Client: The target is a bacterial STAS domain-containing protein, with this sequence: MENKNFTLNFKTSGTVTIVEFSGYLAAGVTERLVPEVESRLVQGCRNFLFDFRGVTMLESAAVAGILSTTEKIVDERQGYLAFCNLNDVSQRVLEMVGVFLYAGCFDTAEEAIAEMTD

The starting nanobody is: QVQLVESGGGVVQPGRSLRLSCAASGSISSIFFMGWYRQAPGKQRELVASILVSDGLTNYADSVKGRFTISRDNSKNTMYLQMNSLKPEDTAVYYCYALDDFRVAKLSVDDYGYWGQGTQVTVSS

Predicted structure:
Amino acid sequence: MENKNFTLNFKTSGTVTIVEFSGYLAAGVTERLVPEVESRLVQGCRNFLFDFRGVTMLESAAVAGILSTTEKIVDERQGYLAFCNLNDVSQRVLEMVGVFLYAGCFDTAEEAIAEMTD
Amino acid sequence: QVQLVESGGGVVQPGRSLRLSCAASGSISSIFFMGWYRQAPGKQRELVASILVSDGLTNYADSVKGRFTISRDNSKNTMYLQMNSLKPEDTAVYYCYALDDFRVAKLSVDDYGYWGQGTQVTVSS
């Protein structure tokens, strides 16, 4: 049916590792996200911002991977994670599965980075 | 489609334990996430504990960590919440919920999956 292509783009702003999500987030997200986040955690990165500006679709398998990654960053490694640029559907889904018990939520990347660097 | 039936609520003294059960039936093969919410009088409904179906990853609200344990018996399609060291602030209606992978993709308004009817837990001295 629909093409389930997505991208993850990692970049840095100060001490914040930004992960830009784009496209149709499905099961393959976990396979890319987990090892790349783990690599940065091993390097000592502890502040992550997941930017959802480019996300068009979000399936349950991607939500499961995001929840597992959130727990790894925040609970296991004592880091900080925030989300930004969530549309209403994505925000409600992540809220319902309890992501925001662990992570912050901001309207924009600029707001999130400002809070995370103070 | 999916029916969730809670049981095990009641009135107990502080420090005691209760075990809640949630039996799931119907078209349950596509459920990817289950959990317990609670709603105290005058408060918003809040997530208490959850479990991912695929790998069993559990999560808890800070207010219940170390006291509550969520578990699932796949052979009976039943989820449990073991509530130990109960406090008056745990008094609430407890709701079982489940998220279907199709329904997660279709969330657009107020329909976020399946809810049980709720079971009352009252902790009073």
């Amino acid at each position: 049916m629909e093409n389930k292509n997505f991208t993850l783009n990692f970049k840095t702003s100060g001490t914040v590792t930004i992960v830009e999500f784009s496209g149709y987030l499905a099961a393959g997200v976990t396979e890319r996200l987990v090892p790349e986040v783990e690599s940065r955690l091993v390097q000592g990165c502890r502040n992550f911002l997941f930017d959802f500006r480019g996300v068009t679709m979000l399936e349950s398998a991607a939500v499961a991977g995001i929840l597992s990654t959130t727990e790894k960053i925040v609970d296991e490694r004592q880091g900080y994670l925030a989300f930004c640029n969530l549309n209403d559907v994505s925000q409600r889904v992540l809220e319902m599965v309890g992501v925001f018990l662990y992570a912050g939520c901001f309207d924009t990347a600029e707001e999130a980075i400002a809070e995370m660097t103070d | 489609q999916v029916q969730l039936v809670e049981s095990g609520g009641g009135v107990v003294q502080p420090g005691r334990s209760l075990r809640l059960s949630c039996a799931a039936s119907g078209s349950i093969s596509s459920i990817f996430f289950m959990g317990w919410y609670r709603q105290a009088p005058g408060k918003q409904r809040e997530l208490v504990a959850s479990i991912l179906v695929s790998d069993g990853l559990t999560n808890y609200a800070d207010s219940v960590k170390g006291r509550f344990t969520i578990s699932r018996d796949n052979s009976k399609n039943t989820m449990y919440l073991q509530m130990n060291s109960l406090k008056p602030e745990d008094t609430a209606v407890y709701y079982c919920y489940a998220l279907d992978d199709f329904r997660v993709a279709k969330l657009s308004v107020d329909d976020y999956g399946y809810w049980g009817q709720g079971t009352q837990v009252t902790v009073s001295s």

Where do they meet?

Consultant: On a largely hydrophobic, helical face of the target. Binder F32 rests on target S60 and V63, binder F33 on target V97, and binder L52 on target A64 and L67. Binder Y37, Y97 and W115 gather around target M96.

Every structure and binding effect here is computed, not measured. Numbering is sequential along each chain, not by an antibody scheme. Swaps are always in the binder, and the parent is the best design so far.

Client: What would you expect F33E with D101N to do to binding?

Consultant: Probably weaken it greatly. Binder F33 in CDR1 covers target V97, while binder D101 in CDR3 only grazes target S60. The variant has no reliable pose. A charge beside valine is a plausible cause, but the swaps come together.

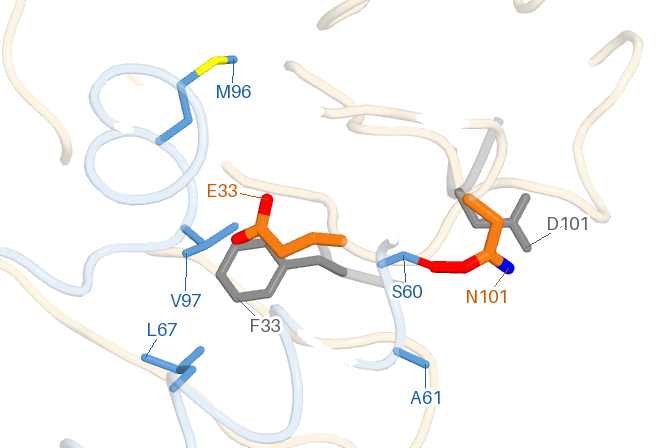
F33E and D101N near target S60 and V97, with old side chains gray, new ones orange and target residues blue. Dashes in these pictures mark polar contacts in a single prediction; a bond that most other predictions lack is treated as absent in the text.

Client: With F33Y, L52Q, L57S and D101A, does binding go down?

Consultant: Yes, predicted binding falls steeply, and the placement is uncertain. In CDR2, binder L52 lies against target A64 and L67, and binder L57 against target S68 and E71. Making these and F33 more polar may cost hydrophobic contact, though no single swap can be blamed.

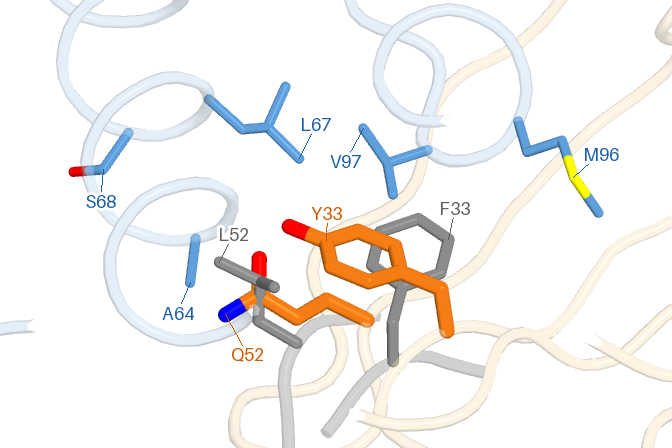
F33Y and L52Q near target A64, L67, S68 and V97.

Client: Does the design with F32V and Y112N bind more tightly than the parent?

Consultant: No, less tightly, as modelled. Binder F32 in CDR1 spans target S60 and V63, whereas valine reaches only S60. Binder L57 also leaves target E71. Binder position 112 makes no lasting contact either way, so I suspect the missing ring, without proof.

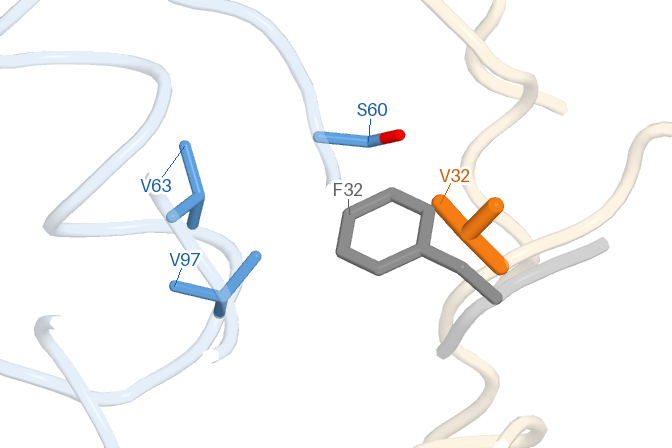
F32V beside target S60, V63 and V97.

Client: Is F33E alone worth pursuing?

Consultant: No, it is predicted to bind far worse, and no dependable pose emerges. This swap is therefore enough to do the damage without D101N. Glutamate gives up favorable contact with water when buried, and target V97 likely offers nothing in return.

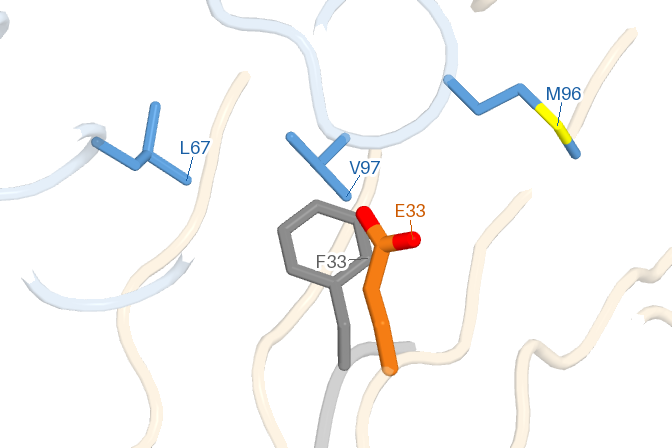
F33E near target L67, M96 and V97.

Client: Is binding impaired by N59H, V104L, L107I and G113L?

Consultant: Not at all; predicted binding is enhanced, and this becomes the parent. In CDR2, binder H59 gives up asparagine's hydrogen bond to target Y102 but lies against both Y102 and target L67. In CDR3, previously unengaged positions join in: binder L104 touches target V89 and V93 and pairs its backbone with target L58, while binder L113 meets target M96. Binder I107 merely skims target V89, as leucine does.

Binder S50 gains a hydrogen bond to the backbone of target V97, and binder Y37 loses one to that of target M96. Wider hydrophobic coverage probably helps, but the credit belongs to the set.

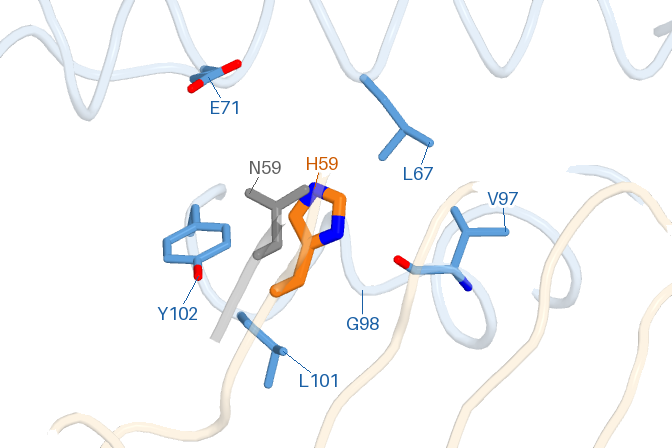
N59H near target L67, L101 and Y102.

Client: Is F33V with V109L an upgrade over the parent?

Consultant: Yes, a predicted upgrade, and both swaps carry forward. Binder F33 contacts target L67 and V97 in the parent, while valine hardly reaches V97. Binder L52 now takes up target L67, and binder Y37 settles on target M96. In CDR3, binder L109 keeps valine's partners, target R92 and V93. The smaller residue at 33 may let its neighbors seat better, though neither swap is isolated.

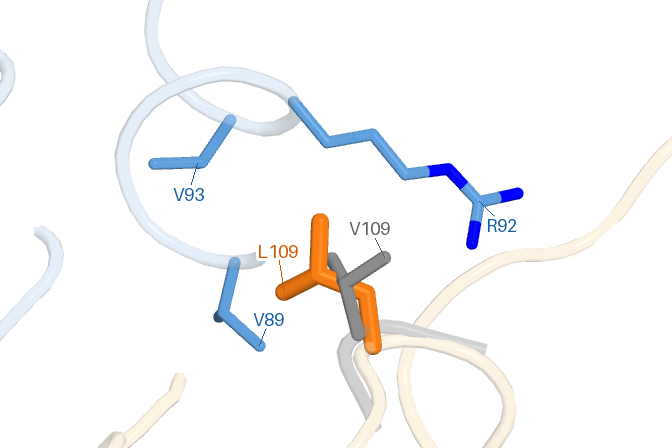
V109L beside target V89, R92 and V93.

Client: What should F32Y with F102I do to binding?

Consultant: Probably weaken it severely. Binder F102 in CDR3 nestles among target E59, S60, V63 and V93, with a backbone hydrogen bond to S60. Isoleucine retains only V93, and binder L104 loses its backbone bond to target L58. Tyrosine at binder 32 also drops target A64. The ring at 102 may anchor the loop, but either swap could contribute.

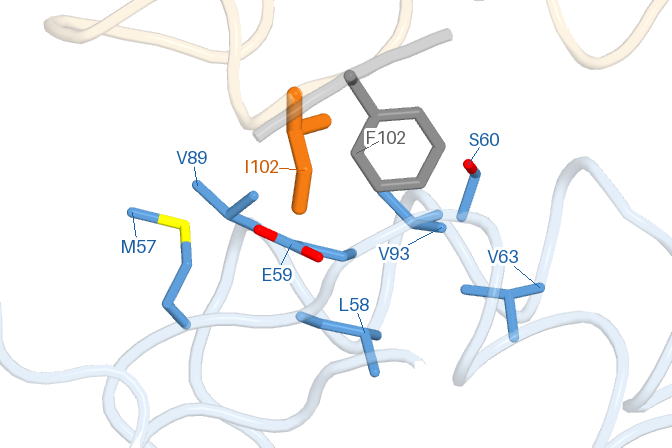
F102I among target L58, E59, S60, V63 and V93.

Client: After R103Y, does binding drop?

Consultant: Yes, it drops in the prediction. Binder R103 in CDR3 forms a salt bridge with target E59, though it also sits near the like charge of target K4. Tyrosine still leans on E59 and adds a backbone-mediated hydrogen bond with target Y24, but the bridge goes and binder L52 leaves target A64. Lost charge or an awkward ring could be responsible.

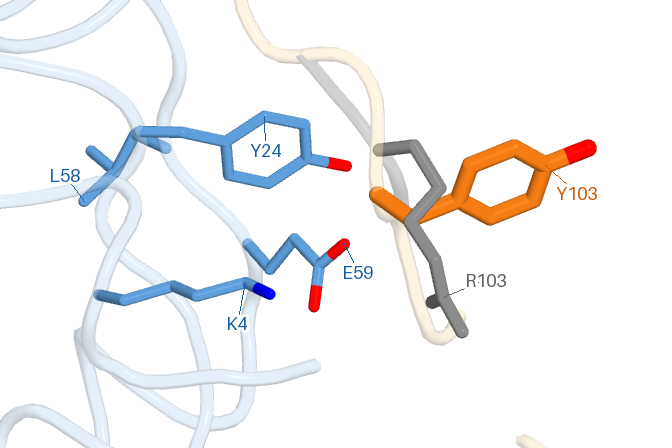
R103Y near target K4, Y24 and E59.

Client: Do F32D, T58L, Y97W and A105I give tighter binding than the parent?

Consultant: No, the prediction is far weaker, with no trustworthy pose. Aspartate puts a charge where binder F32 covers target S60, V63 and A64. Tryptophan removes the hydroxyl of binder Y97, which hydrogen-bonds to the backbone of target M96. Binder T58 is peripheral, and binder A105 touches target M57. The first two swaps look costliest, but that is inference.

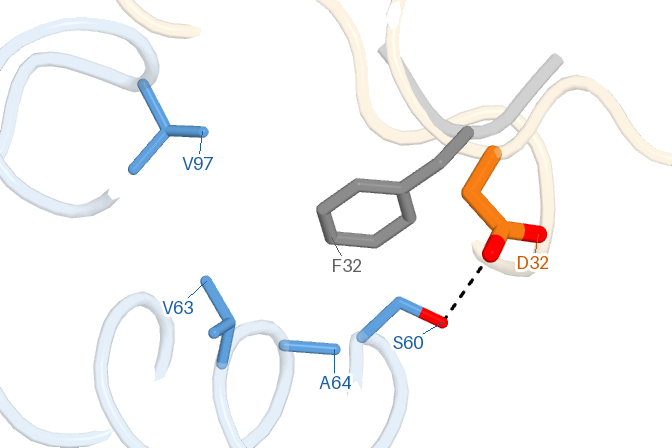
F32D near target S60, V63, A64 and V97.

Client: Is L57T worth pursuing?

Consultant: Yes, it is predicted to bind better, so it joins the parent. Binder L57 only brushes target E71, and threonine makes no lasting contact. Elsewhere, binder Y37 gains a hydrogen bond to target E95. A small polar residue may suit this edge, but the local contacts do not explain the gain.

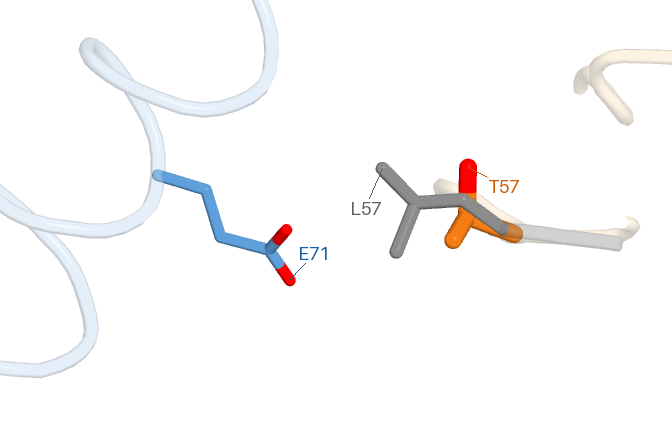
L57T near target E71.

Client: Does D101E impair binding?

Consultant: No, predicted binding is about preserved, and the parent stays. Binder D101 now hydrogen-bonds to target S60, which the longer glutamate hardly touches. The bond from binder Y37 to target E95 also disappears. Neither bond seems decisive.

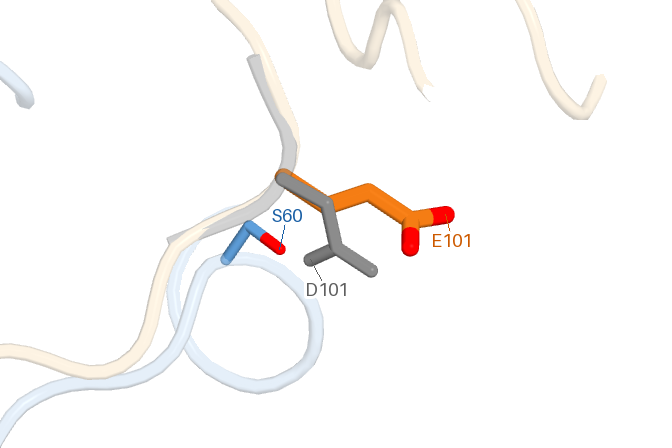
D101E beside target S60.

Client: Is R103I an upgrade?

Consultant: No, it is a predicted sideways move, so arginine stays. In this parent, binder R103 rests against target E59 without a salt bridge, and isoleucine does likewise. Positive charge thus seems dispensable, which suggests that tyrosine's trouble is shape, although the parents differ.

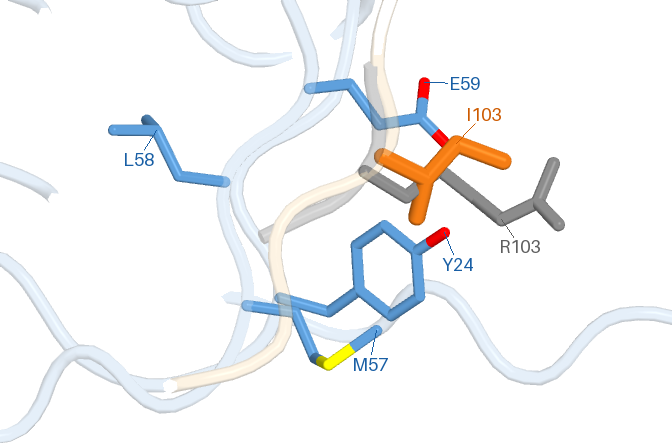
R103I near target Y24, L58 and E59.

Client: What do you expect from Y97H, F102I, L104V and L113E?

Consultant: Probably much weaker binding. Binder H97 still touches target M96 but lacks the hydrogen bond to its backbone. Binder I102 shifts to target L58 and V89, and binder V104 only skims target M57, so both backbone bonds from this stretch vanish. Binder E113 trades target M96 for a salt bridge with target R92, which apparently cannot offset the combined losses.

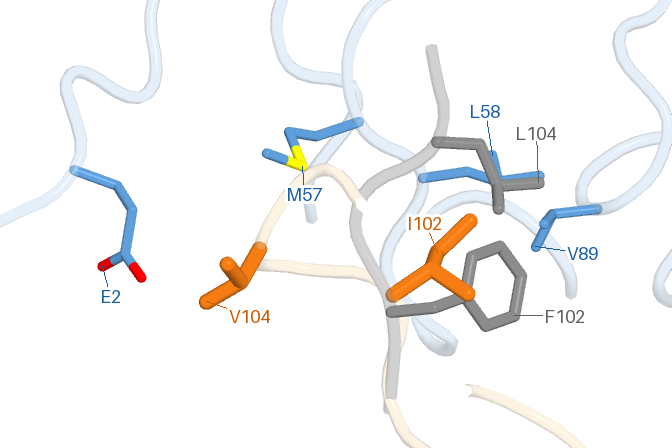
F102I and L104V near target M57, L58 and V89, with the old binder laid onto the new pose.

Client: With F32Y, S50G, L52A and A105K, does binding go down?

Consultant: Yes, sharply in the prediction, and no convincing pose remains. Glycine removes the hydroxyl through which binder S50 bonds to the backbone of target V97. Alanine shortens binder L52's reach toward target L67. Tyrosine adds polarity at binder 32, and lysine adds bulk and charge near target M57. Their effects cannot be separated.

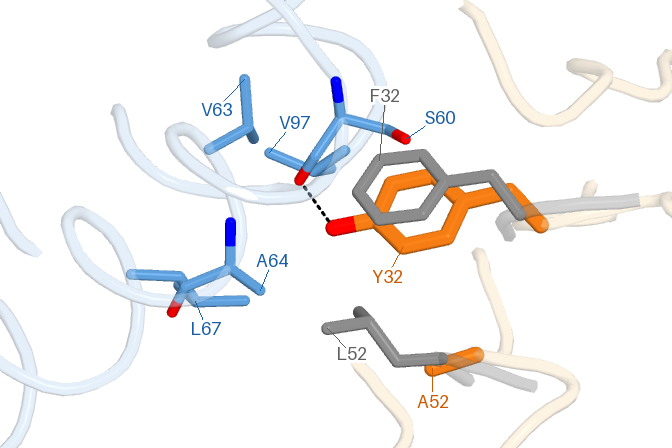
F32Y and L52A near target V63, A64, L67 and V97.

Client: Does Y97K bind more tightly than the parent?

Consultant: No, far less tightly, by prediction. Lysine still lies along target M96 but loses tyrosine's hydrogen bond to its backbone. Framework residue W115 of the binder leaves M96, while binder V33 and L99 move in. Mere contact seems insufficient: this spot likely wants an uncharged ring with a well-placed hydroxyl.

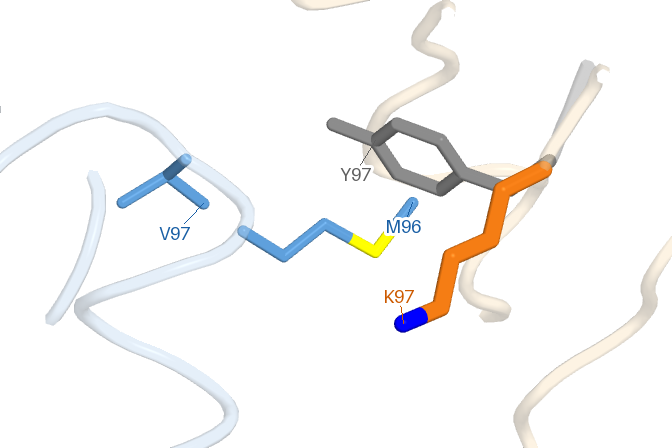
Y97K beside target M96 and V97.

Client: Are F32I, F102R, L104W and L109I worth pursuing?

Consultant: No, together they are predicted to bind far worse. Binder I32 keeps only target S60, and binder R102 abandons phenylalanine's partners, just grazing target L58. Binder W104 spreads onto target S60 and V63 but loses the backbone bond to target L58. Binder I109 drops target V89. The bigger residue at 104 apparently cannot make up for losing both phenylalanines.

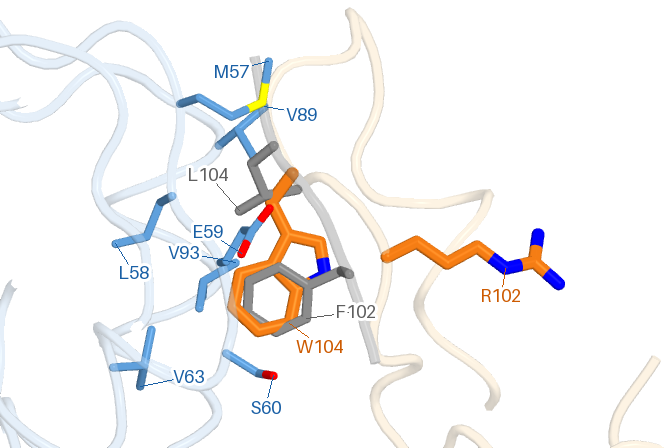
L104W and F102R among target L58, S60, V63, V89 and V93.

Client: Which design is best overall?

Consultant: The one carrying F33V, L57T, N59H, V104L, L107I, V109L and G113L. Its predicted interface is confident and far better than the starting one. Its sequence is: QVQLVESGGGVVQPGRSLRLSCAASGSISSIFVMGWYRQAPGKQRELVASILVSDGTTHYADSVKGRFTISRDNSKNTMYLQMNSLKPEDTAVYYCYALDDFRLAKISLDDYLYWGQGTQVTVSS

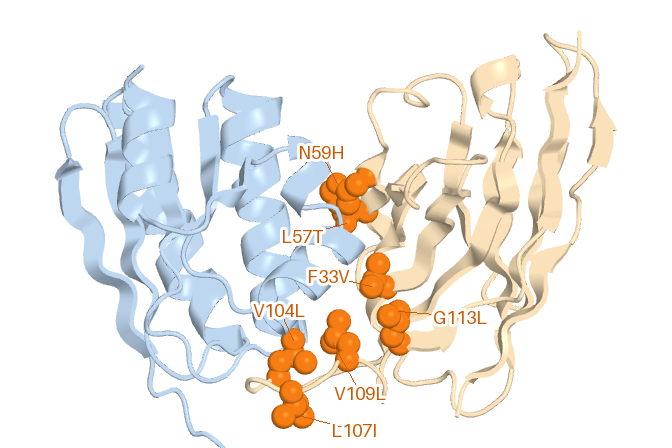
The final complex, with the target pale blue, the binder pale orange and side chains that differ from the start as orange spheres.

Client: So what does this target want from a binder?

Consultant: The predictions favor hydrophobic coverage held in place by hydrogen bonds to the target's backbone. They favor phenylalanine at binder 32 and 102, around target S60 and V63, and leucine at binder 104 and 109, over target V89 and V93. Target M96 is best served by binder Y97, flanked by Y37, L113 and W115. Binder L52 and H59 cover target L67, and binder S50 bonds to target V97. Much of this support comes from grouped swaps.

Binder 57 does better with threonine than leucine, 101 accepts either acid, and 103 accepts arginine or isoleucine. The predictions disfavor glutamate at binder 33, lysine at 97 and tyrosine at 103, along with every tested combination that replaces binder F32 or F102.